The surface this nanobody covers is a mostly helical patch on an ISAzo13 family transposase from Actinomycetes. Stretches far apart in sequence meet there, setting hydrophobic side chains beside charged ones and short pieces of loop.

Target sequence: MAIGADVESSLRAKFEAVLPHLDERSARLVLAGEARALGHGGIAAVARASGASRSRVQQGVAELDSGEKPLGRVRRTGGGRKPGR

Starting nanobody: QVQLQESGGGLVQAGDSLRLSCTTSGSTSSIKGMGWFRQAPGEEREFGASISVSGFTYYADSVKGRFTISRDNAKNTVYLQMNSLKAEDTAVYYCAARRALYGRRARNYDYWGQGTQVTVSS

Here is the predicted structure of the unmutated complex.
């Protein structure tokens, strides 16, 4: 299910007002919080609205979930299993 | 494609002022902010100052109160006014442009000028 144009426009307006005031860590957390709240398609919508890459937004979501920095280059060691669910 | 051209660098004495200019050209509609970075020999590029498309400015602690970033949209030009210069301000100064609405790290910036040398002698 795609995020509607009015939601994305509202995000963009908020981000234009807020993001310039934030350092990178704070910005990443704000983007992540918005992406999580939107659910499916949220990472993409937040990336479009902010100009940040999808992977940067996804990194923030992982950090929000763990309370720590994401594991760097550790991905799939067991083969066939999805990394970082 | 965005092109950036710095000018205004040079040799000055400690305590002097200098104004750098950065003119943008090309496909600038996606640009959401501009910044100035600097790089001393053997160092990584260091953030100095940024200005967003809405006019919000932010400064690194090392230059706050001494440097002012400003913009003239009619001339597609961003300025860095540098006052009370110190020897430690000696560096190549780079103008940079970003498409993201935030950014205080070099990796946040998509387009870069060639740099202009600023040397502050004591």
């Amino acid at each position: 299910m795609a995020i509607g144009a009015d939601v994305e426009s509202s995000l963009r307006a908020k981000f234009e007002a807020v993001l310039p005031h934030l350092d990178e860590r704070s910005a990443r957390l704000v983007l992540a919080g918005e992406a999580r709240a939107l659910g499916h398609g949220g990472i993409a919508a937040v990336a479009r609205a902010s100009g940040a890459s999808r992977s940067r937004v996804q990194q923030g979501v992982a950090e929000l979930d763990s309370g720590e920095k994401p594991l760097g280059r550790v991905r799939r060691t067991g083969g066939g299993r999805k990394p970082g669910r | 494609q965005v092109q950036l051209q710095e000018s205004g660098g040079g040799l000055v004495q400690a305590g002097d002022s200098l104004r750098l200019s950065c003119t943008t050209s090309g496909s600038t509609s996606s640009i959401k902010g501009m910044g100035w970075f600097r790089q001393a020999p053997g160092e990584e590029r260091e953030f100095g100052a940024s200005i967003s498309v809405s006019g919000f400015t932010y400064y690194a602690d090392s230059v706050k109160g001494r440097f002012t970033i400003s913009r003239d949209n009619a001339k597609n030009t961003v300025y860095l006014q540098m006052n009370s210069l110190k020897a430690e301000d000696t560096a190549v100064y780079y103008c940079a442009a970003r498409r993201a609405l935030y950014g205080r790290r070099a990796r946040n910036y998509d387009y870069w000028g060639q740099g202009t040398q600023v040397t502050v002698s004591s």

All structures and binding effects here are computed, not measured. Each variant is built from the best design so far, the incumbent, and compared with it. Edits are always to the binder, and residues are numbered sequentially along each chain rather than by an antibody scheme.

## Variant 1: F56S, L101P, Y102L

With F56S in CDR2 and L101P and Y102L in CDR3, the nanobody is predicted to bind more weakly. The edits remove two aromatic rings and constrain the backbone with proline, but neither this variant nor the start docks reliably, so contacts cannot explain the difference.

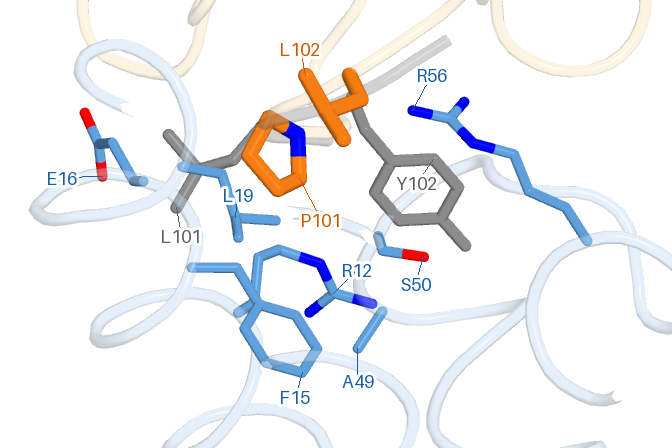
Y102L and L101P near target Phe15, Leu19 and Arg56, with the old binder overlaid on the new pose, old side chains gray, new ones orange and target residues blue. Throughout, dashed lines are the polar contacts of just the one model drawn; a bond that most other predictions lack is treated as absent in the text.

## Variant 2: F56I, R99K, Y102N

Combining F56I with the CDR3 edits R99K and Y102N also weakens predicted binding. The same two rings go, and again there is no dependable pose to interpret. The start remains the incumbent.

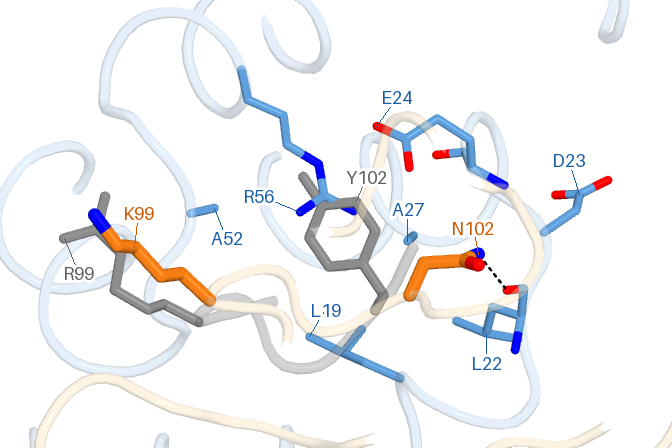
Y102N and R99K near target Asp23, Glu24 and Arg56.

## Variant 3: K32L, Y58I, R104N

K32L, Y58I and R104N, one in each CDR, give what is expected to be a stronger binder. A credible pose emerges: binder Ile58 and Asn104 rest against target Pro20, while binder Leu32 grazes target Arg12 and Ala49 through Gly51. Shedding two positive charges or fitting smaller groups around the proline may help, though no edit can be singled out. All three carry forward.

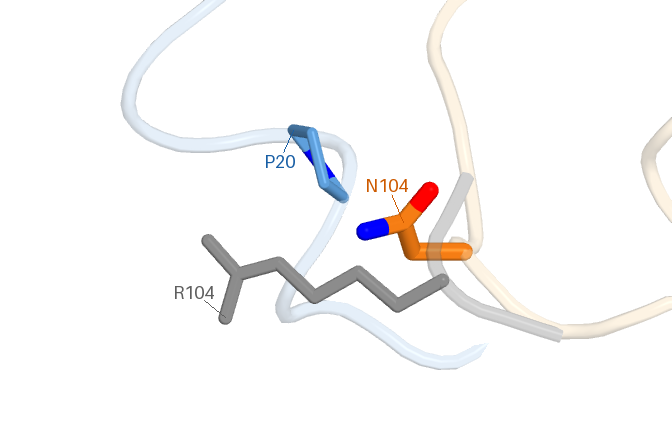
R104N beside target Pro20, with the old binder overlaid on the new pose.

## Variant 4: S52G, S54H, L101Y

Predicted binding is weaker after S52G, S54H and L101Y. In the incumbent, both CDR2 serines hydrogen-bond to target Glu16, and binder Leu101 nestles among target Phe15, Glu16, Leu19 and Ser50. The variant has no clear pose, perhaps because it loses the serine hydroxyls or because tyrosine suits the leucine's site poorly.

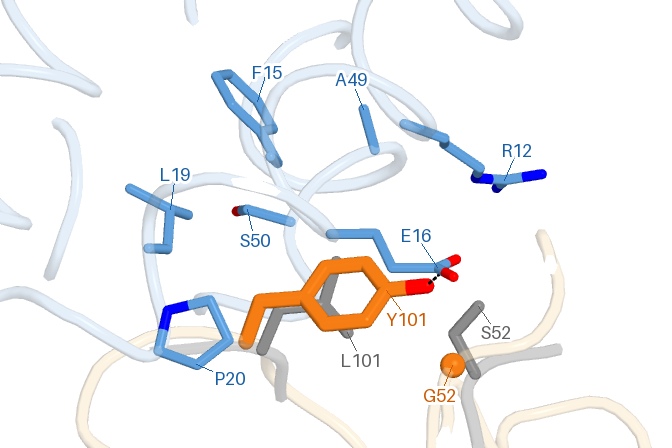
L101Y and S52G near target Phe15, Glu16 and Leu19.

## Variant 5: L32Y, Y102F, N104R

The variant carrying L32Y, Y102F and N104R is predicted to bind far more weakly, and its placement is uncertain. Phenylalanine lacks the hydroxyl of binder Tyr102, a residue that hydrogen-bonds to target Arg56. A long, charged arginine also returns to the position facing target Pro20, and CDR1 gains bulk. Any of these could contribute.

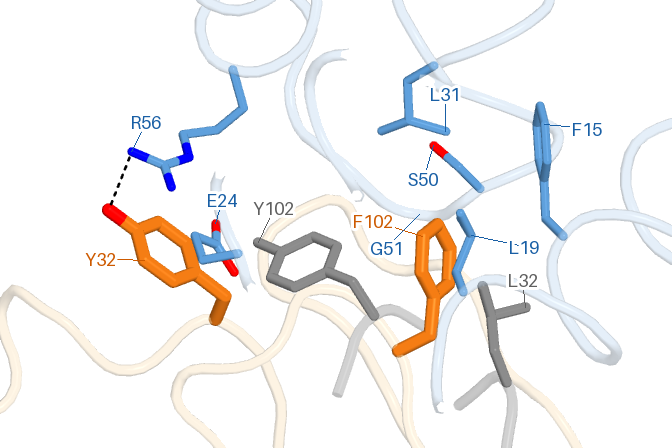
Y102F and L32Y near target Glu24, Ser50 and Arg56.

## Variant 6: Y102W, G103E, R107Y

Y102W, G103E and R107Y leave predicted binding about the same. Binder Trp102 loses the hydrogen bond to target Arg56 but spreads onto target Leu19, Glu24 and Gly51. Binder Glu103 keeps glycine's backbone bond to target Leu19, adds one to Leu22 and touches Asp23, while binder Tyr107 gives up arginine's salt bridge to target Glu24. Gains and losses may cancel, and the incumbent stays.

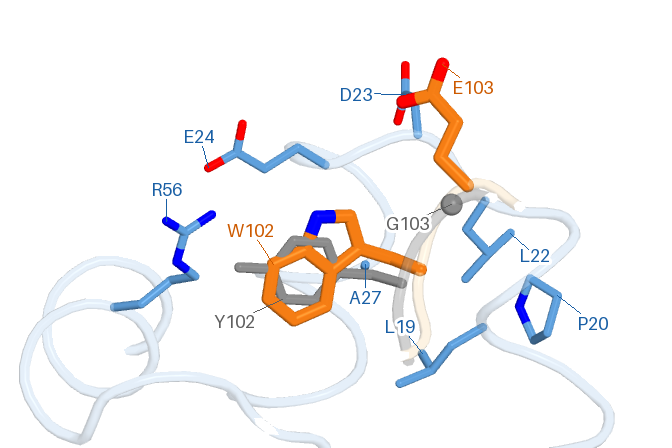
Y102W and G103E near target Leu19, Asp23 and Glu24.

## Variant 7: I58K, N104T, R105S

I58K, N104T and R105S are expected to make a much weaker binder, with no settled pose. Binder Arg105 has no consistent target contact in the incumbent, so suspicion falls on the two positions flanking target Pro20. Lysine's charge seems a poor match for that nonpolar ring.

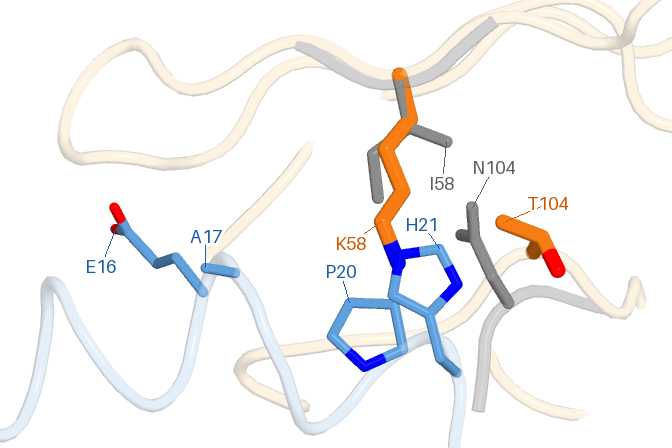
I58K and N104T near target Pro20 and His21, with the variant overlaid on the incumbent's pose.

## Variant 8: S54V

S54V alone makes predicted binding far weaker. Binder Ser54 hydrogen-bonds to target Glu16 through both backbone and side chain. Valine offers that carboxylate a branched hydrocarbon in place of a hydroxyl, and the nanobody no longer docks convincingly. This suggests that a small hydrogen-bond donor matters here.

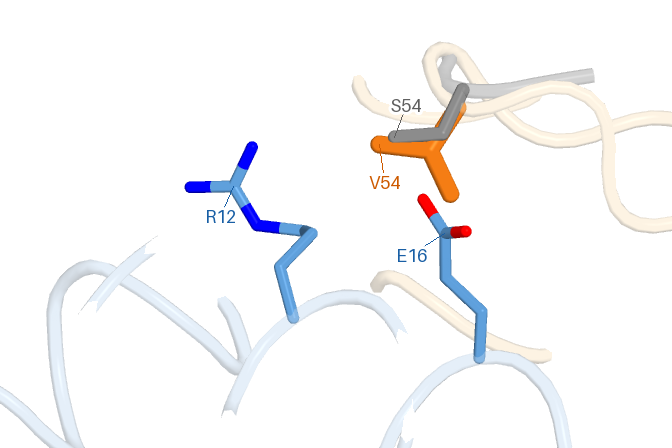
S54V near target Arg12 and Glu16, with the variant overlaid on the incumbent's pose.

## Variant 9: V53T

One position earlier, V53T is predicted to bind about as tightly as the incumbent and is not kept. Binder Val53 only brushes target Arg12 and Glu16, and threonine brushes just the latter. Elsewhere, the salt bridge from binder Arg107 to target Glu24 disappears at no evident cost.

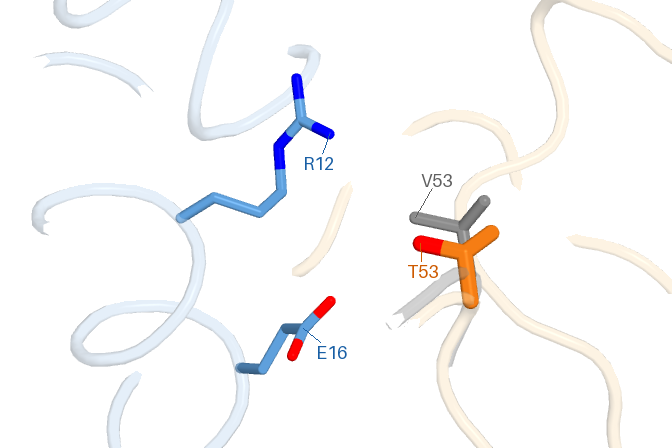
V53T near target Arg12 and Glu16.

## Variant 10: F56G, L101V, Y102F

Predicted binding is much weaker with F56G, L101V and Y102F, and no trustworthy pose remains. Glycine deletes the ring that binder Phe56 lays against target Glu16 and Ala17. Valine shortens the side chain reaching target Phe15 and Leu19, and binder position 102 loses its hydroxyl. These effects cannot be separated here.

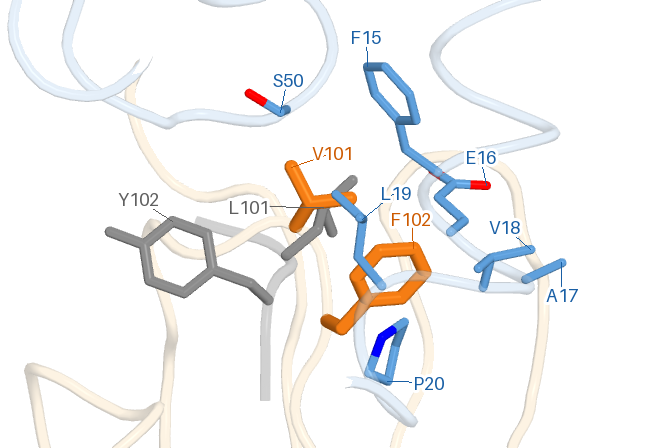
L101V and Y102F near target Phe15, Leu19 and Ser50, with the variant overlaid on the incumbent's pose.

## Variant 11: F56V, L101Y, G103I

Together, F56V, L101Y and G103I yield a nanobody predicted to bind far more weakly. Two of the binder's packing side chains change shape, and bulky isoleucine replaces Gly103, whose backbone bonds to target Leu19. The loop may no longer fit, but without a reliable pose that remains a guess.

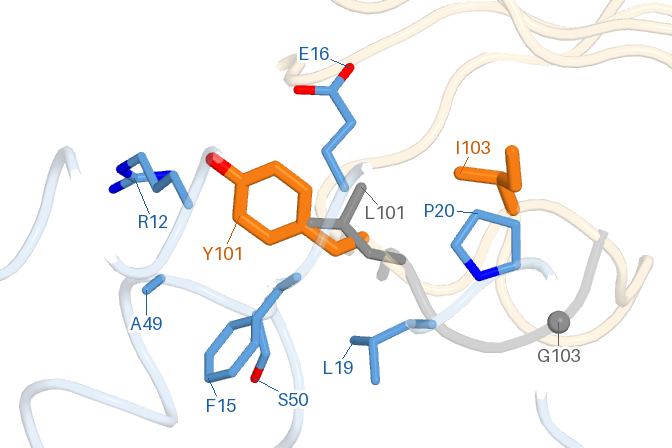
L101Y and G103I near target Phe15, Leu19 and Pro20.

## Variant 12: L101V

L101V by itself is expected to give a far weaker binder. Binder Leu101 both packs against target Phe15 and Leu19 and forms a backbone hydrogen bond with target Ser50, whereas the valine variant finds no firm placement. Valine is also hydrophobic, but it is shorter and branches nearer the backbone, so reach and shape probably matter.

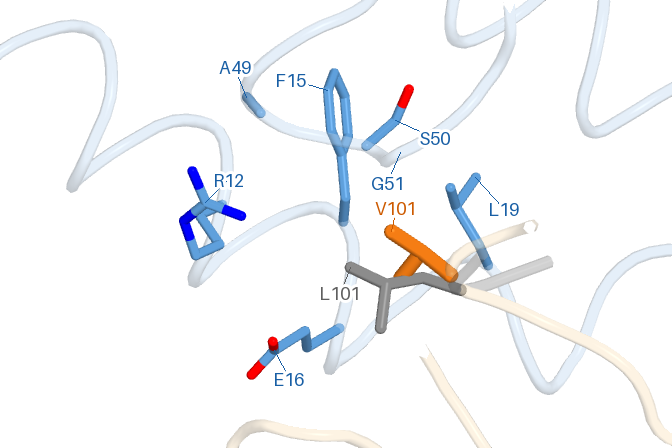
L101V near target Phe15, Leu19 and Ser50.

## Variant 13: Y102H

With Y102H, the nanobody is predicted to bind more tightly and becomes the incumbent. Binder Tyr102 touches target Ala27, Ala52 and Arg56, while histidine keeps only Ala27. The hydrogen bond to target Arg56 goes, as does binder Arg107's salt bridge. A smaller polar ring may sit more comfortably, but the contacts do not explain the gain.

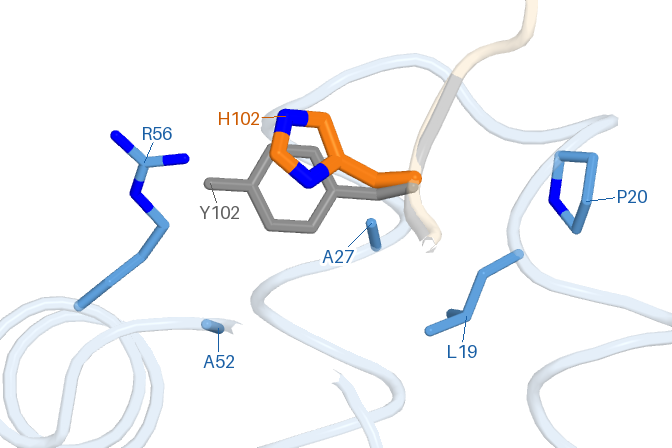
Y102H near target Ala27, Ala52 and Arg56.

## Variant 14: S52H, F56N, R99H

S52H, F56N and R99H make predicted binding much weaker and leave the pose unresolved. Binder Arg99 only skims target Ser50 and Gly51 in the incumbent. The likelier trouble lies around target Glu16, where one partner grows from serine to histidine and another loses its aromatic face.

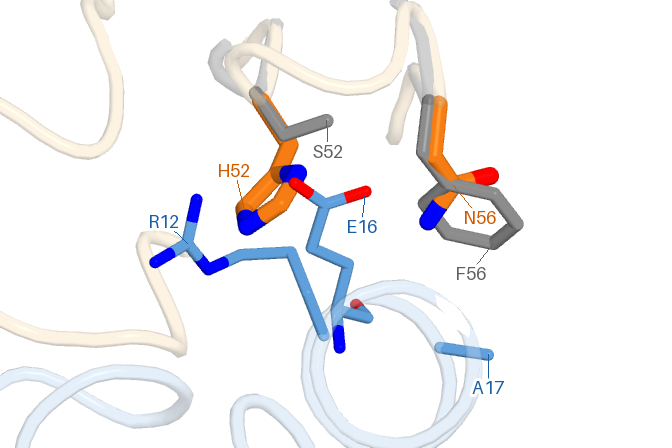
F56N and S52H near target Glu16 and Ala17, with the variant overlaid on the incumbent's pose.

## Variant 15: F56R, R99N, N104R

A far weaker binder is expected from F56R, R99N and N104R. Flexible, charged arginines replace the ring lying on target Glu16 and Ala17 and the compact asparagine against target Pro20. No stable placement emerges, which may mean that close packing is worth more here than extra charge near the glutamate.

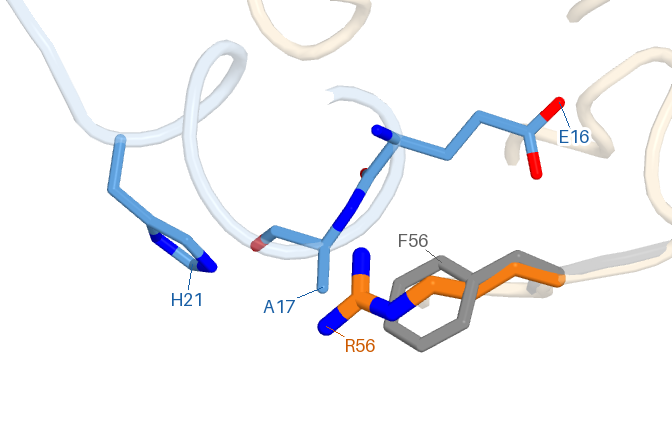
F56R near target Glu16, Ala17 and His21, with the variant overlaid on the incumbent's pose.

## Variant 16: F56V, A100L, N104W

After F56V, A100L and N104W, predicted binding is far weaker and the pose is doubtful. Binder Ala100 sits against target Gly51, where leucine may lack room. Tryptophan could likewise crowd target Pro20, and binder position 56 again loses its ring.

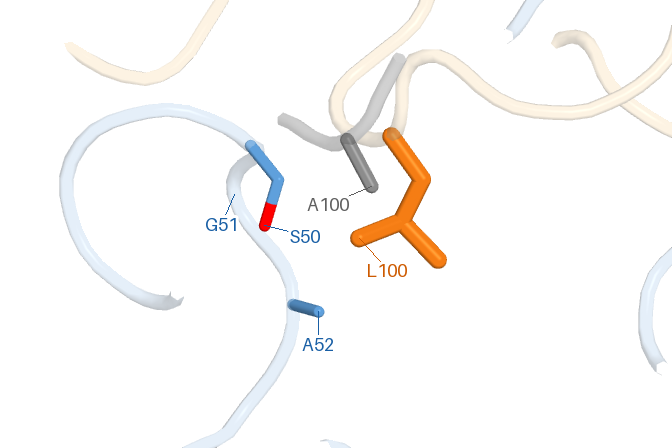
A100L near target Ser50, Gly51 and Ala52.

## Variant 17: L32D, S54R, G103S

The combination of L32D, S54R and G103S is predicted to bind much more weakly, without a well-defined pose. Losing binder Ser54's hydroxyl beside target Glu16 could be enough, judging by S54V. The new charge at the lightly contacting binder position 32 and the loss of glycine's flexibility may add to it.

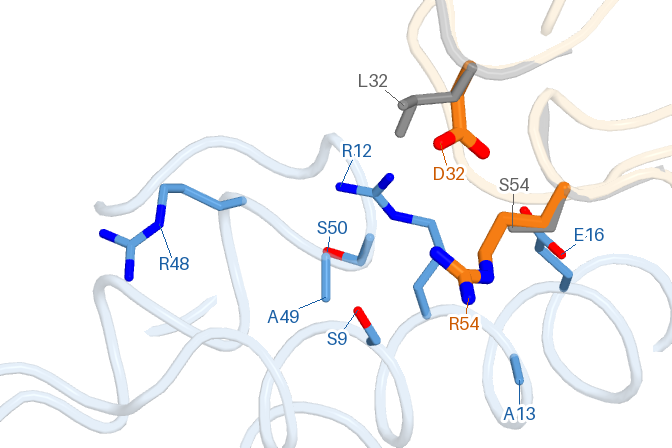
S54R and L32D near target Arg12, Glu16 and Arg48, with the variant overlaid on the incumbent's pose.

## Variant 18: F56Y, R98K, R99T

Predicted binding is stronger with F56Y, R98K and R99T, and all three carry forward. Binder Tyr56 lies on target Glu16 and Ala17 as phenylalanine does. Like the arginines they replace, binder Lys98 makes no lasting contact and Thr99 only grazes target Ser50 and Gly51. The aromatic packing survives, but these unchanged contacts do not reveal which edit helps.

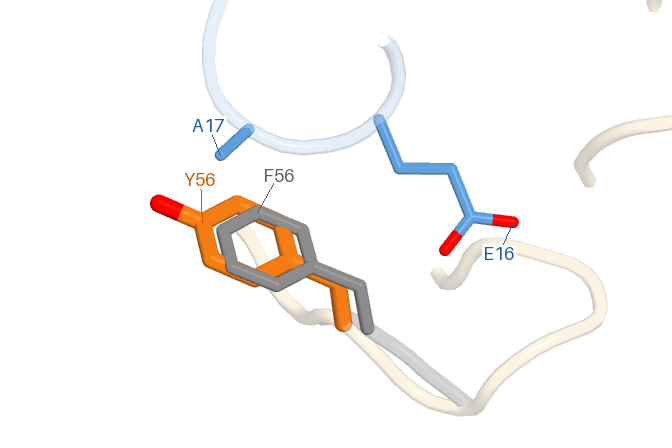
F56Y beside target Glu16 and Ala17.

## Variant 19: S52T, S54L, L101F

S52T, S54L and L101F are expected to produce a much weaker binder, although it still docks. Binder Thr52 keeps the hydrogen bond to target Glu16, and binder Phe101 retains leucine's contacts while adding target Arg12. Binder Leu54 packs against target Arg12 and Glu16 but bonds to the glutamate only through its backbone, and binder Asn104 loses a backbone bond to target Pro20. The extra packing apparently fails to repay the lost hydrogen bonds.

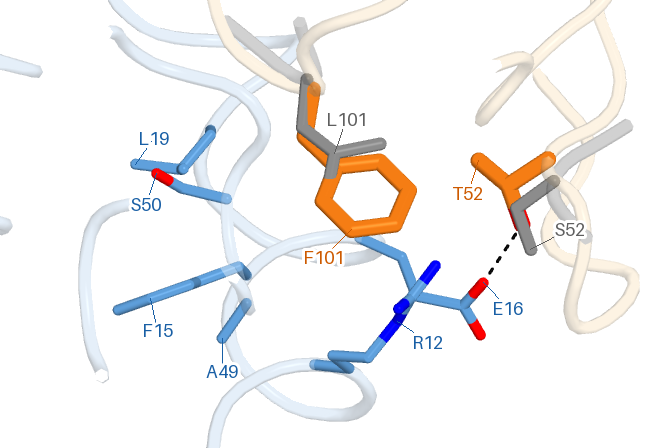
L101F and S52T near target Arg12, Phe15 and Glu16.

## What the predictions favor

The best design is variant 18, which carries K32L, F56Y, Y58I, R98K, R99T, Y102H and R104N. It is predicted to bind far more tightly than the start, with moderate confidence in its modelled interface.

Final sequence: QVQLQESGGGLVQAGDSLRLSCTTSGSTSSILGMGWFRQAPGEEREFGASISVSGYTIYADSVKGRFTISRDNAKNTVYLQMNSLKAEDTAVYYCAAKTALHGNRARNYDYWGQGTQVTVSS

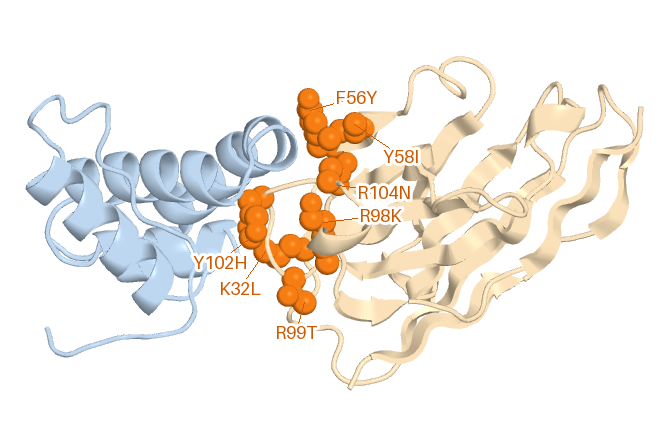
The whole final complex, with the target pale blue, the binder pale orange and side chains that differ from the start as orange spheres.

In the binder's CDR2, the predictions favor small hydroxyl side chains at 52 and 54 to hydrogen-bond with target Glu16, an aromatic ring at 56 over target Glu16 and Ala17, and isoleucine at 58 against target Pro20.

In CDR3, they favor a small residue at 100 beside target Gly51, leucine at 101 reaching target Phe15 and Leu19, and histidine at 102, which in the final model touches target Glu24 and Ala27. The loop also holds on through its backbone, with binder Leu101 bonding to target Ser50, Gly103 to target Leu19 and Leu22, and Asn104 to target Pro20. The salt bridge from binder Arg107 appears dispensable.

The evidence is firmest for binder Ser54, Leu101 and His102, where single edits isolate the effect, while the other preferences are inferred from grouped edits. The predictions argue most clearly against trading the hydroxyl at 54 for a hydrophobic group or shortening the leucine at 101, and more tentatively against removing the ring at 56 or placing long, charged side chains beside target Pro20.